The target is a GAF domain-containing protein from Ammoniphilus: MSMAADIVTLELIAAVHQVTEVDQTTYDHLVHRLQNQVAHFDWVGIYLLDSLNEYDLKASSGDQMPESIARKAILQVPITSSCEEVLGRITVTSKTAIAFDESDYTSLEALAYEIGKKVEQSLKNHQ

The starting binder is a 124-residue nanobody: QVQLQQSGGGLVQAGGSLRLSCAASGRTTSAYAVGWFRQAPGKEREFVGGIFLVLPSTTYADSVRGRFTISRDDAKATVYLQMNSLKPEDTAVYYCATSLFGLIGEDPETYDIWGQGTQVTVSS

Modelled complex:
Amino acid sequence: MSMAADIVTLELIAAVHQVTEVDQTTYDHLVHRLQNQVAHFDWVGIYLLDSLNEYDLKASSGDQMPESIARKAILQVPITSSCEEVLGRITVTSKTAIAFDESDYTSLEALAYEIGKKVEQSLKNHQ
Amino acid sequence: QVQLQQSGGGLVQAGGSLRLSCAASGRTTSAYAVGWFRQAPGKEREFVGGIFLVLPSTTYADSVRGRFTISRDDAKATVYLQMNSLKPEDTAVYYCATSLFGLIGEDPETYDIWGQGTQVTVSS
């Protein structure tokens, strides 16, 4: 279990609760904090589904996703609505081959759930 | 209790195509990702590519990118590896494996359950 991931995601959940909508500044903050504070998170990306049901990269912690050869492990969690519809995903990569554990997954899943609630509410507000 | 049954290998001429199948049986609801590996004689297992099942997306090793495609058929609980433009250096035993929580990695220890392997032989 990564104690840093648990702590970082709790702080970020609190930050997500403080905003009315998750805007670009918030997405950028989330990915950079995850990458900077969790030692084995080498690249972090947040994707949302667009109107064509294609994943759109909203924010990333680096200029581009590492080449598949340069990355050793990939972890993904869904961003979901209150009725469990997929709205997006968080993708994390590591240069360390055995980097991630179940605690990393469940911590990111908790953060993704809170992001999903805000995204869902934002969609309703702009109808 | 998840089991992976592989099929589809064999002998093919260089430039040809094969499709490998990896069928899941048993309690498959906890499978989140499938990886493909290959092992040529005298070499270590090499990551070929993977697919996330809950959040569909694929990734490939550079040596096969553009030639191999991973897809799925949820109705049959089966993942496919379509191999096109085969070369003699693609000759190997191919394995599928599954990760139980949304994880794809090049290291075989990433995966919890493995298929039995299928031989692919590409003649020149």
């Amino acid at each position: 279990m990564s104690m840093a991931a648990d702590i970082v995601t709790l702080e970020l959940i609190a930050a997500v609760h403080q905003v009315t909508e998750v805007d670009q500044t918030t997405y950028d903050h989330l990915v950079h904090r995850l990458q900077n504070q969790v030692a084995h998170f080498d690249w972090v990306g947040i994707y949302l589904l667009d109107s064509l049901n294609e994943y759109d990269l909203k924010a990333s912690s680096g200029d581009q996703m590492p080449e598949s050869i340069a990355r050793k492990a990939i972890l993904q969690v869904p961003i979901t609505s209150s009725c469990e519809e997929v709205l997006g995903r968080i993708t994390v990569t590591s240069k360390t081959a055995i980097a991630f554990d179940e605690s990393d997954y469940t911590s990111l899943e908790a953060l993704a759930y809170e992001i999903g609630k805000k995204v869902e509410q934002s969609l309703k507000n702009h109808q | 209790q998840v089991q992976l049954q592989q099929s589809g290998g064999g002998l093919v001429q260089a430039g040809g195509s094969l499709r490998l199948s990896c069928a899941a049986s048993g309690r498959t609801t906890s499978a989140y990702a499938v990886g493909w590996f290959r092992q040529a004689p005298g070499k270590e297992r090499e990551f070929v590519g993977g697919i996330f099942l809950v959040l569909p997306s694929t990734t490939y090793a550079d040596s096969v990118r553009g030639r191999f495609t991973i897809s799925r058929d949820d109705a049959k609980a089966t993942v496919y590896l379509q191999m096109n433009s085969l070369k003699p250096e693609d000759t190997a035993v191919y394995y599928c494996a599954t990760s139980l929580f949304g994880l794809i990695g090049e290291d075989p220890e990433t995966y919890d359950i493995w298929g039995q392997g299928t031989q692919v032989t590409v003649s020149s």

The site centres on a target strand running from Lys72 through Ile74 and Gln76 to Pro78. Val86 and Arg89 lie near the Pro78 end, while Ala97, Ile98, Phe100 and a helix bearing Glu102 and Tyr105 flank the strand. The binder's CDR3 pairs with this strand through backbone hydrogen bonds, and CDR2 covers its side chains. Numbering is sequential along each chain, with no antibody scheme. All structures and binding changes here are computed from predicted interfaces, and none is measured.

We begin with T110F, in CDR3, where the threonine only grazes target Ala97 and Ile98. The variant shows reduced predicted binding compared with the starting design. It has no reliable pose to inspect, but a large hydrophobic ring may be ill suited to this rim position.

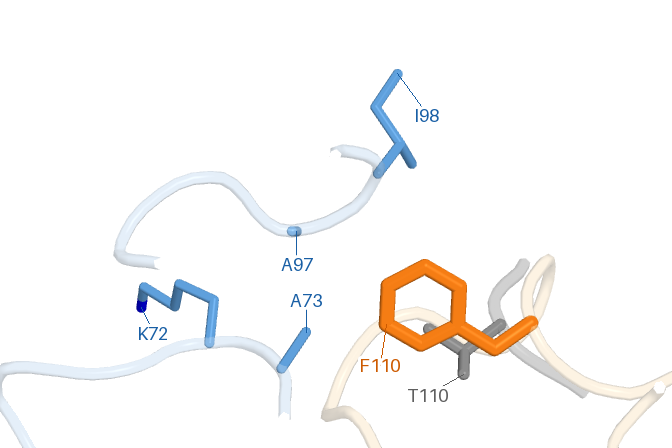
T110F beside target Ala97 and Ile98, with the old side chain gray, the new one orange and target residues blue. In every panel, a dashed line is a polar contact in that particular model; the discussion ignores those that don't recur across predictions.

The next variant combines P56Q, I104E, E106Y and E109W. Binder Pro56 and Glu109 lightly touch target Arg89 and Ile98, respectively. Ile104 pairs its backbone with target Ile74, and Glu106 does so with target Lys72, adding packing and a salt bridge. Set against the starting design, its predicted binding is far inferior. No dependable pose emerges. Disturbing two strand-pairing residues is a plausible cause, though the four swaps cannot be separated.

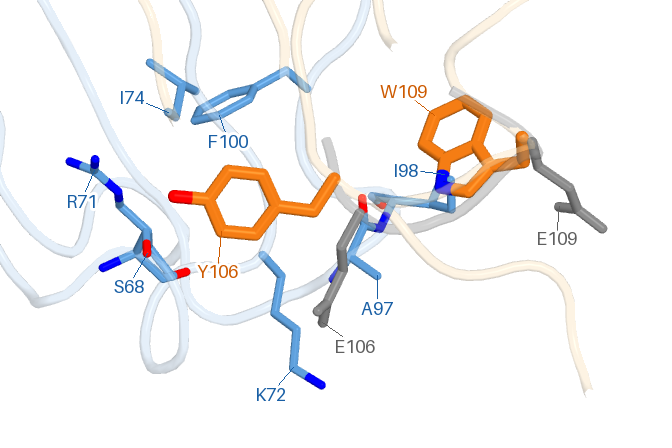
E106Y and E109W laid onto the earlier pose, near target Arg71, Lys72, Ala97 and Ile98.

T110V returns to the threonine at the edge of target Ala97 and Ile98, exchanging its hydroxyl for a methyl. Predicted binding goes down. Valine makes the same faint contacts, so these do not explain the loss. Since phenylalanine also does worse, the position may prefer a polar group facing the solvent.

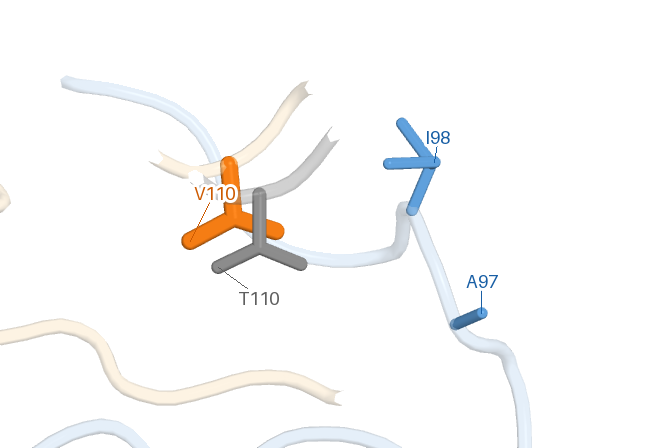
T110V with target Ala97 and Ile98.

G105V adds a side chain within the paired stretch of CDR3, where glycine brushes target Lys72 and Ala73. The model classes this swap as strongly affinity-reducing, and cannot place the binder with confidence. Valine branches close to the backbone, so it may crowd the target strand or strain the loop.

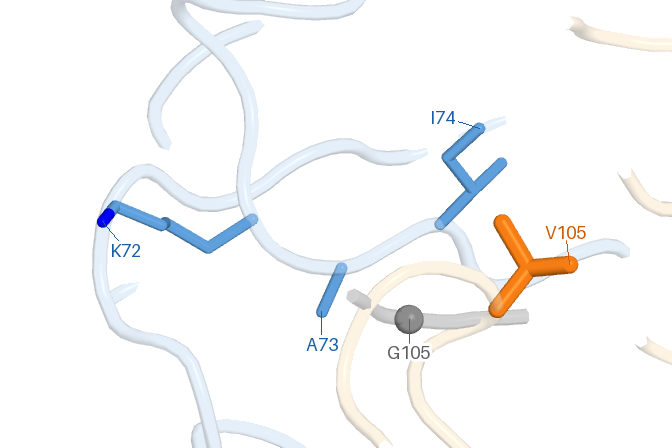
G105V laid onto the earlier pose, beside target Lys72, Ala73 and Ile74.

L100S changes a CDR3 leucine that has no consistent contact with the target. The variant shows greatly improved predicted binding and becomes the best design so far, so Ser100 is carried forward. Serine makes no consistent contact either, leaving the gain unexplained by the interface. A small polar residue might help the loop adopt its binding shape.

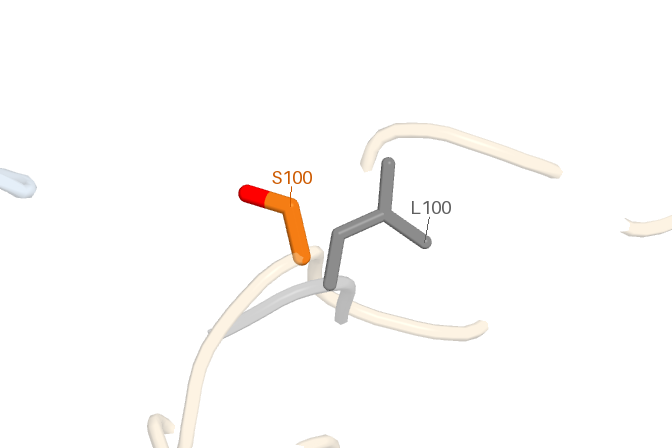
L100S, with no target residue close enough to draw.

Now take A31M, F52R, L55R and E106G together. Ala31, in CDR1, has no lasting target contact. In CDR2, Phe52 rests on target Ile74 and Gln76, while Leu55 lies against target Gln76, Val77, Pro78, Val86 and Arg89 and hydrogen-bonds to Gln76 through its backbone. Binder Glu106 pairs with target Lys72. Against the best design so far, computed binding is far inferior, and no pose is trustworthy. One likely difficulty is that two positive charges replace hydrophobic packing residues, one of them beside target Arg89, but no single swap can be blamed.

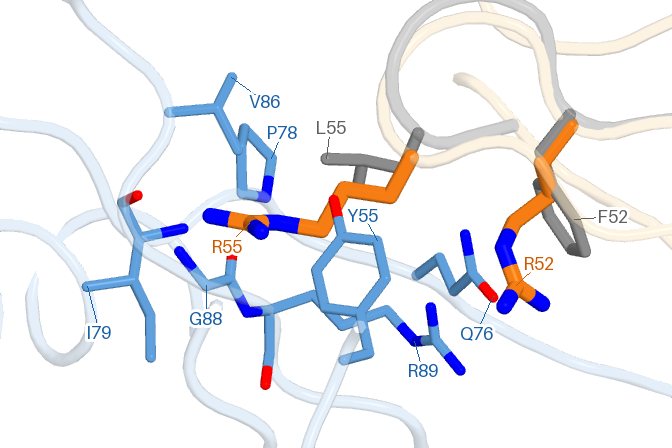
L55R and F52R laid onto the earlier pose, near target Gln76, Pro78, Val86 and Arg89.

L55F alters only that leucine, in its niche among target Gln76, Pro78, Val86 and Arg89. Modelled binding goes down. Phenylalanine keeps most of the packing, and binder Val54 now reaches target Pro78, but the Val86 contact and the backbone hydrogen bond to Gln76 disappear. A flat, rigid ring probably fits this niche less well than a branched aliphatic chain.

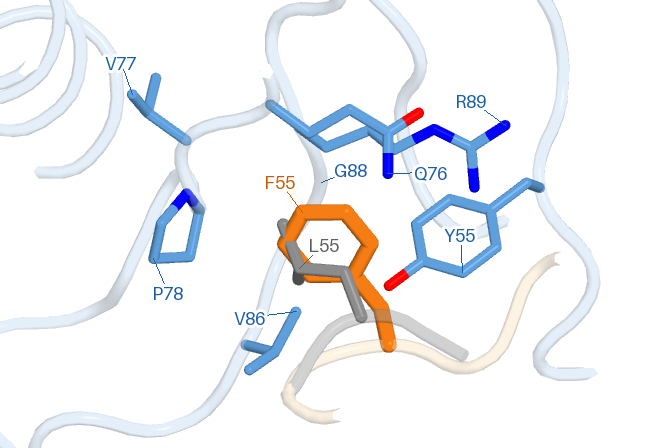
L55F among target Gln76, Val77, Pro78, Val86 and Arg89.

S57D replaces a CDR2 serine that hydrogen-bonds to target Gln76. The prediction is affinity-neutral, and the swap is not kept. Aspartate forms a salt bridge with target Arg89, while the serine's hydrogen bond and the one from the binder's Leu55 backbone to Gln76 are lost. The gain and the losses appear to cancel, a reminder to weigh a new interaction against what it displaces.

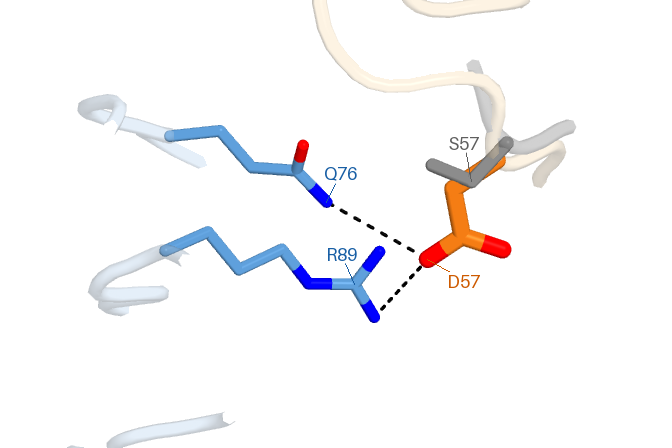
S57D with target Gln76 and Arg89.

G105S revisits the glycine that skims target Lys72 and Ala73. This variant shows improved predicted binding, and Ser105 joins Ser100 in the best design so far. Serine fits against target Ala73 and hydrogen-bonds to the backbone of target Ala97, which binder Asp107 now also contacts. Compare valine at the same place: there seems to be room for only a small, unbranched side chain, and a hydroxyl can use the backbone partner nearby.

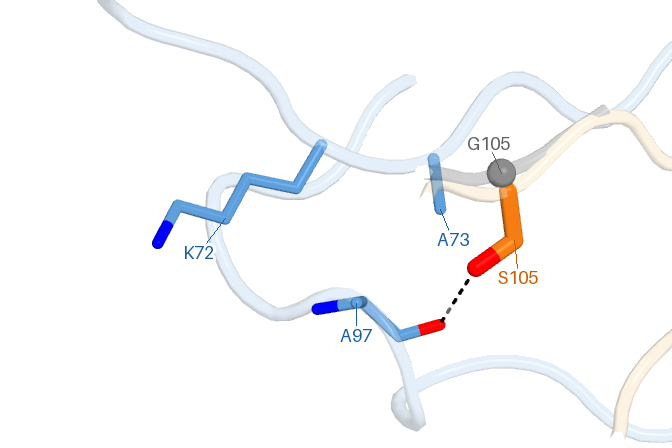
G105S with target Lys72, Ala73 and Ala97.

F52L exchanges the ring lying over target Ile74 and Gln76 for a smaller hydrophobic group. Set against the best design so far, its predicted binding is inferior. Leucine touches the same residues, but binder Asp62 loses its hydrogen bond to target Ser68, and binder Ser105 no longer packs against target Ala73. The ring may help seat the whole binder, so that replacing it loosens contacts some distance away.

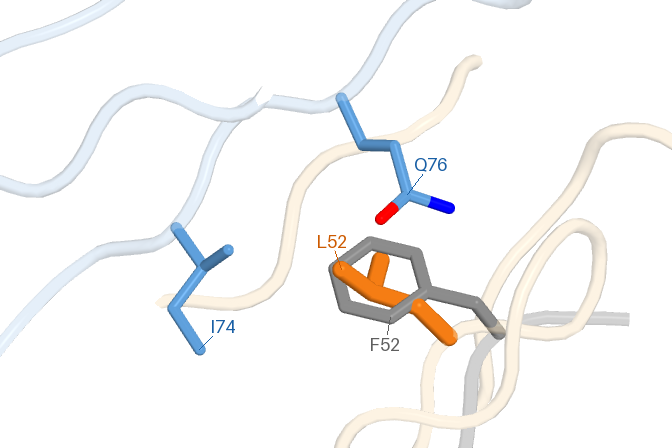
F52L with target Ile74 and Gln76.

Another combination is V54L, L55I, S57D and E106T. Going in, binder Val54 has no stable target contact, Leu55 lies against target Gln76, Val77, Pro78 and Arg89, Ser57 hydrogen-bonds to target Gln76, and Glu106 pairs with and packs against target Lys72. Predicted binding goes up, and all four swaps are carried forward.

Leu54 now reaches target Pro78. Ile55 contacts target Tyr55, Gln76, Pro78, Val86 and Arg89, and its backbone hydrogen-bonds to Gln76. Asp57 forms the salt bridge with Arg89, while Thr106 preserves the Lys72 contacts. Because S57D alone is neutral in an earlier background, fuller hydrophobic packing by CDR2 is a reasonable explanation, but the credit belongs to the set.

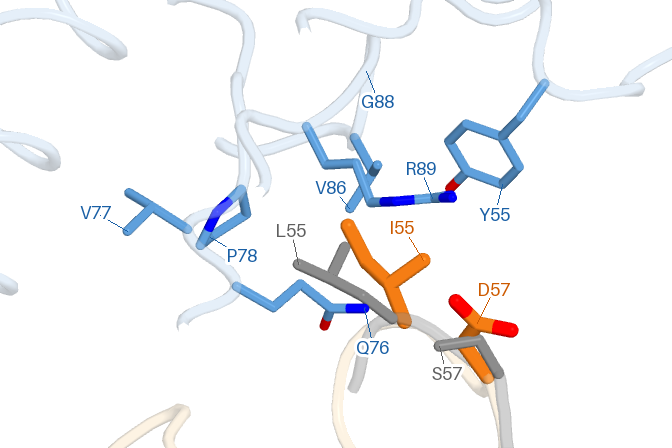
L55I and S57D among target Tyr55, Gln76, Pro78, Val86 and Arg89.

Y32K changes a CDR1 tyrosine in marginal contact with target Tyr105. The model classes it as affinity-neutral, so the tyrosine stays. Lysine finds no steady partner, although binder Arg65, in the framework, gains a hydrogen bond to target Ser68. The tyrosine's contact probably contributes little.

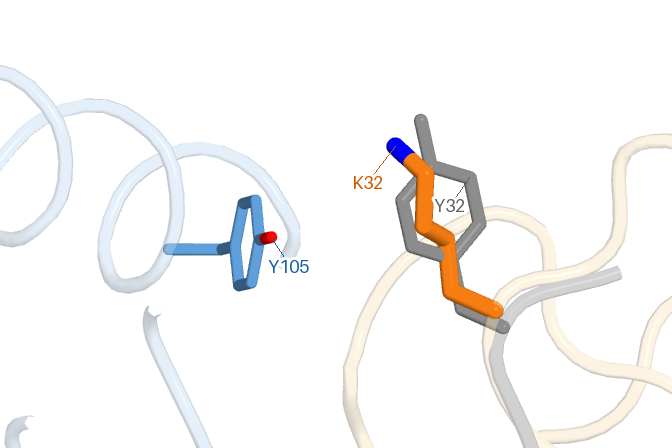
Y32K with target Tyr105.

S105Y replaces the serine that sits against target Ala73 and bonds to the backbone of target Ala97. The variant shows sharply reduced predicted binding and has no reliable pose. Tyrosine also has a hydroxyl, but carries it at the far end of a large ring. Along with the valine result, this suggests a tight limit on space.

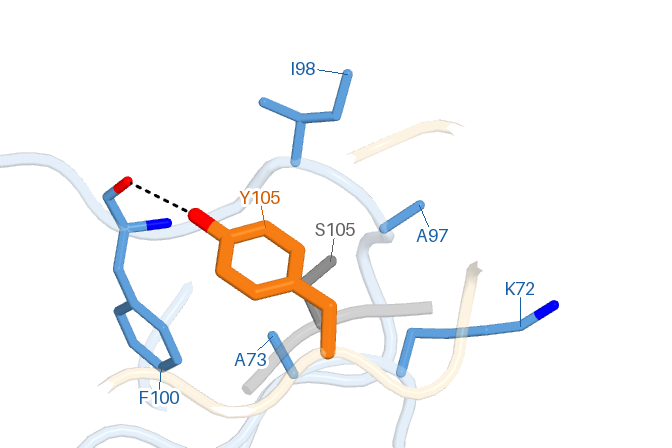
S105Y laid onto the earlier pose, near target Ala73, Ala97, Ile98 and Phe100.

Consider next Y32M, F52L, I55S and G102V. Binder Tyr32 grazes target Tyr105, Phe52 covers target Ile74 and Gln76, Ile55 fills the niche around target Pro78, and Gly102 pairs its backbone with target Gln76. Compared with the best design so far, computed binding is far inferior.

Met32 has no lasting contact, Leu52 keeps the ring's partners, and Val102 retains the backbone pairing while packing against Gln76. Ser55 hydrogen-bonds to Gln76 and touches Arg89 but gives up target Tyr55, Pro78 and Val86. Binder Arg65 gains a bond to target Ser68, while the Asp62 and Ser105 losses seen with F52L recur. Emptying the niche probably adds to the cost of F52L, though the shares are unknown.

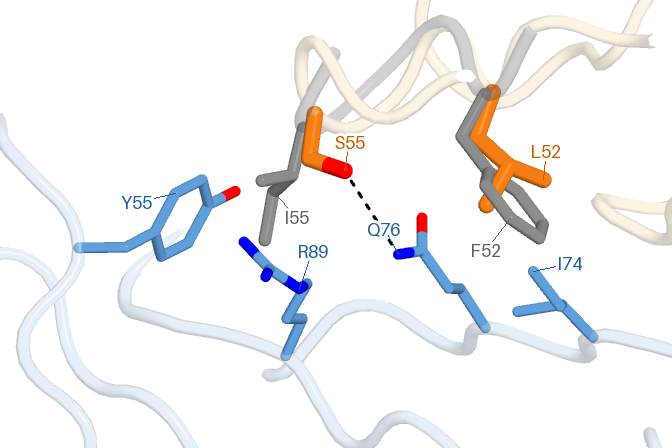
I55S and F52L, with the old binder laid onto the new pose, near target Tyr55, Ile74, Gln76 and Arg89.

T106Q lengthens the CDR3 residue that pairs with and leans on target Lys72. Predicted binding stays put, and threonine is retained. Glutamine makes the same contacts, as glutamate does in earlier designs. The hydrogen bond here runs between backbones, which likely explains why several polar side chains can serve.

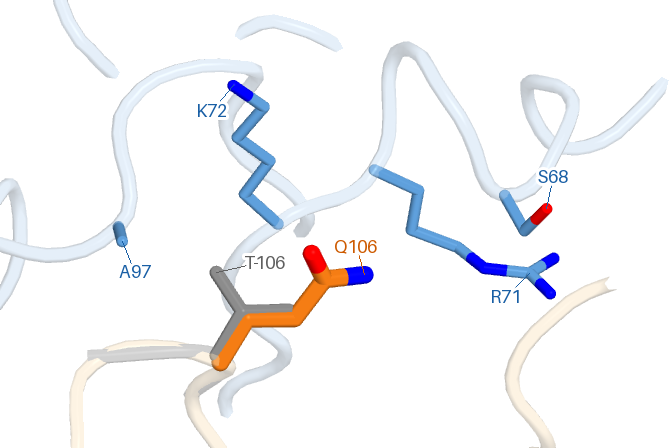
T106Q with target Ser68, Arg71, Lys72 and Ala97.

I55Y replaces the isoleucine nestled among target Tyr55, Gln76, Pro78, Val86 and Arg89. The prediction is affinity-reducing. The new tyrosine keeps the first three partners but loses Val86, Arg89 and the backbone hydrogen bond to Gln76. As with phenylalanine, an aromatic ring seems a poor match for the shape of this niche.

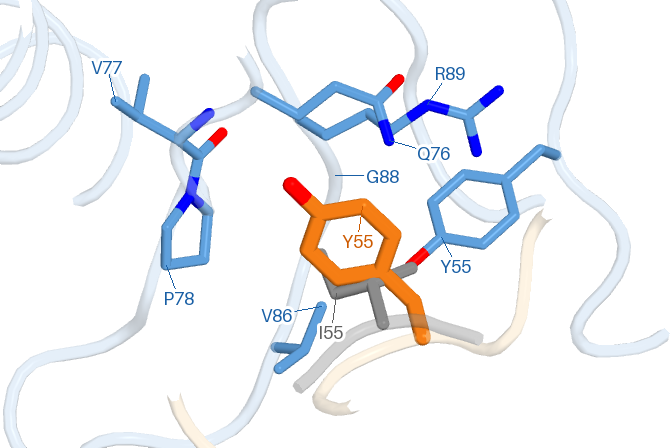
I55Y among target Tyr55, Gln76, Pro78, Val86 and Arg89.

F52Y adds a hydroxyl to the ring covering target Ile74 and Gln76. Modelled binding goes down. Tyrosine keeps that packing and hydrogen-bonds to the Ile74 backbone. Binder Ile55, Asp57 and Thr110 also gain contacts with target Val77, Gln76 and Ile98, respectively. However, Ile55 loses its backbone bond to Gln76 and its packing with Val86, and binder Thr59 loses its hydrogen bond to target Arg71. Accommodating the hydroxyl may shift CDR2 at a cost that the new contacts do not repay.

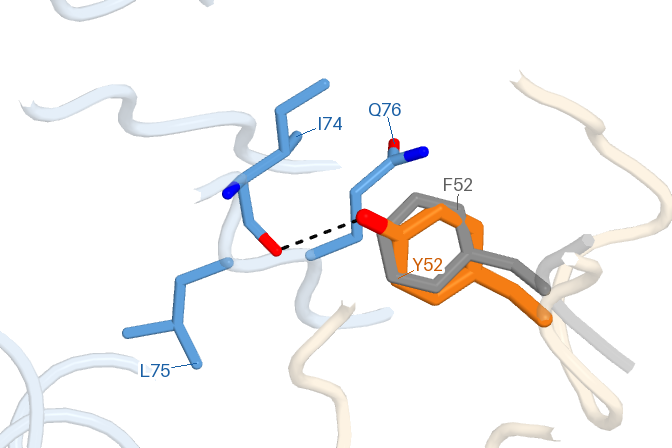
F52Y with target Ile74, Leu75 and Gln76.

The best design overall carries V54L, L55I, S57D, L100S, G105S and E106T. It is predicted to bind far better than the start, and its interface is modelled with confidence. Its sequence is: QVQLQQSGGGLVQAGGSLRLSCAASGRTTSAYAVGWFRQAPGKEREFVGGIFLLIPDTTYADSVRGRFTISRDDAKATVYLQMNSLKPEDTAVYYCATSSFGLISTDPETYDIWGQGTQVTVSS

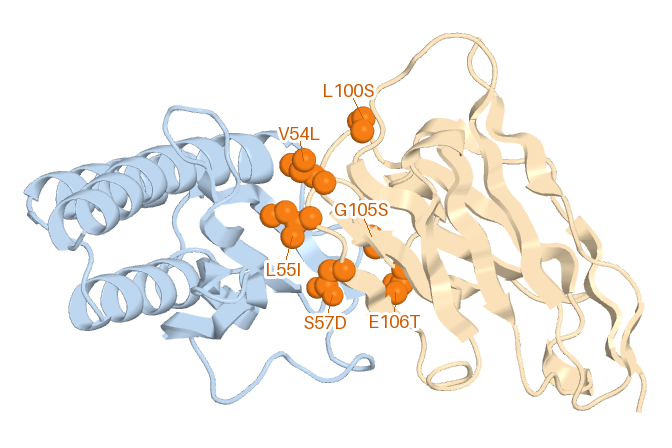
The final complex, with the target pale blue, the binder pale orange and side chains that differ from the start as orange spheres.

What does this target want from a binder? The predictions favor a CDR3 that pairs through its backbone at positions 102, 104 and 106 with target Gln76, Ile74 and Lys72, while binder Phe101 and Leu103 supply hydrophobic packing around target Leu75. Position 106 accepts threonine or glutamine about equally. Position 105 is more selective, favoring a small serine that can reach the backbone of target Ala97. Serine is also strongly preferred to leucine at binder position 100, despite making no steady contact.

In CDR2, the predictions favor phenylalanine at 52 over target Ile74 and Gln76, and a branched aliphatic residue at 55 against target Pro78 and Val86. Isoleucine there does well in company with leucine at 54 and an aspartate at 57 facing target Arg89. The choices to avoid, by the same predictions, are leucine or tyrosine at 52, aromatic rings at 55, branched or bulky residues at 105 and hydrophobic residues at 110. Arginine at 52 or 55 and serine at 55 are also suspect, though that evidence comes only from combined swaps.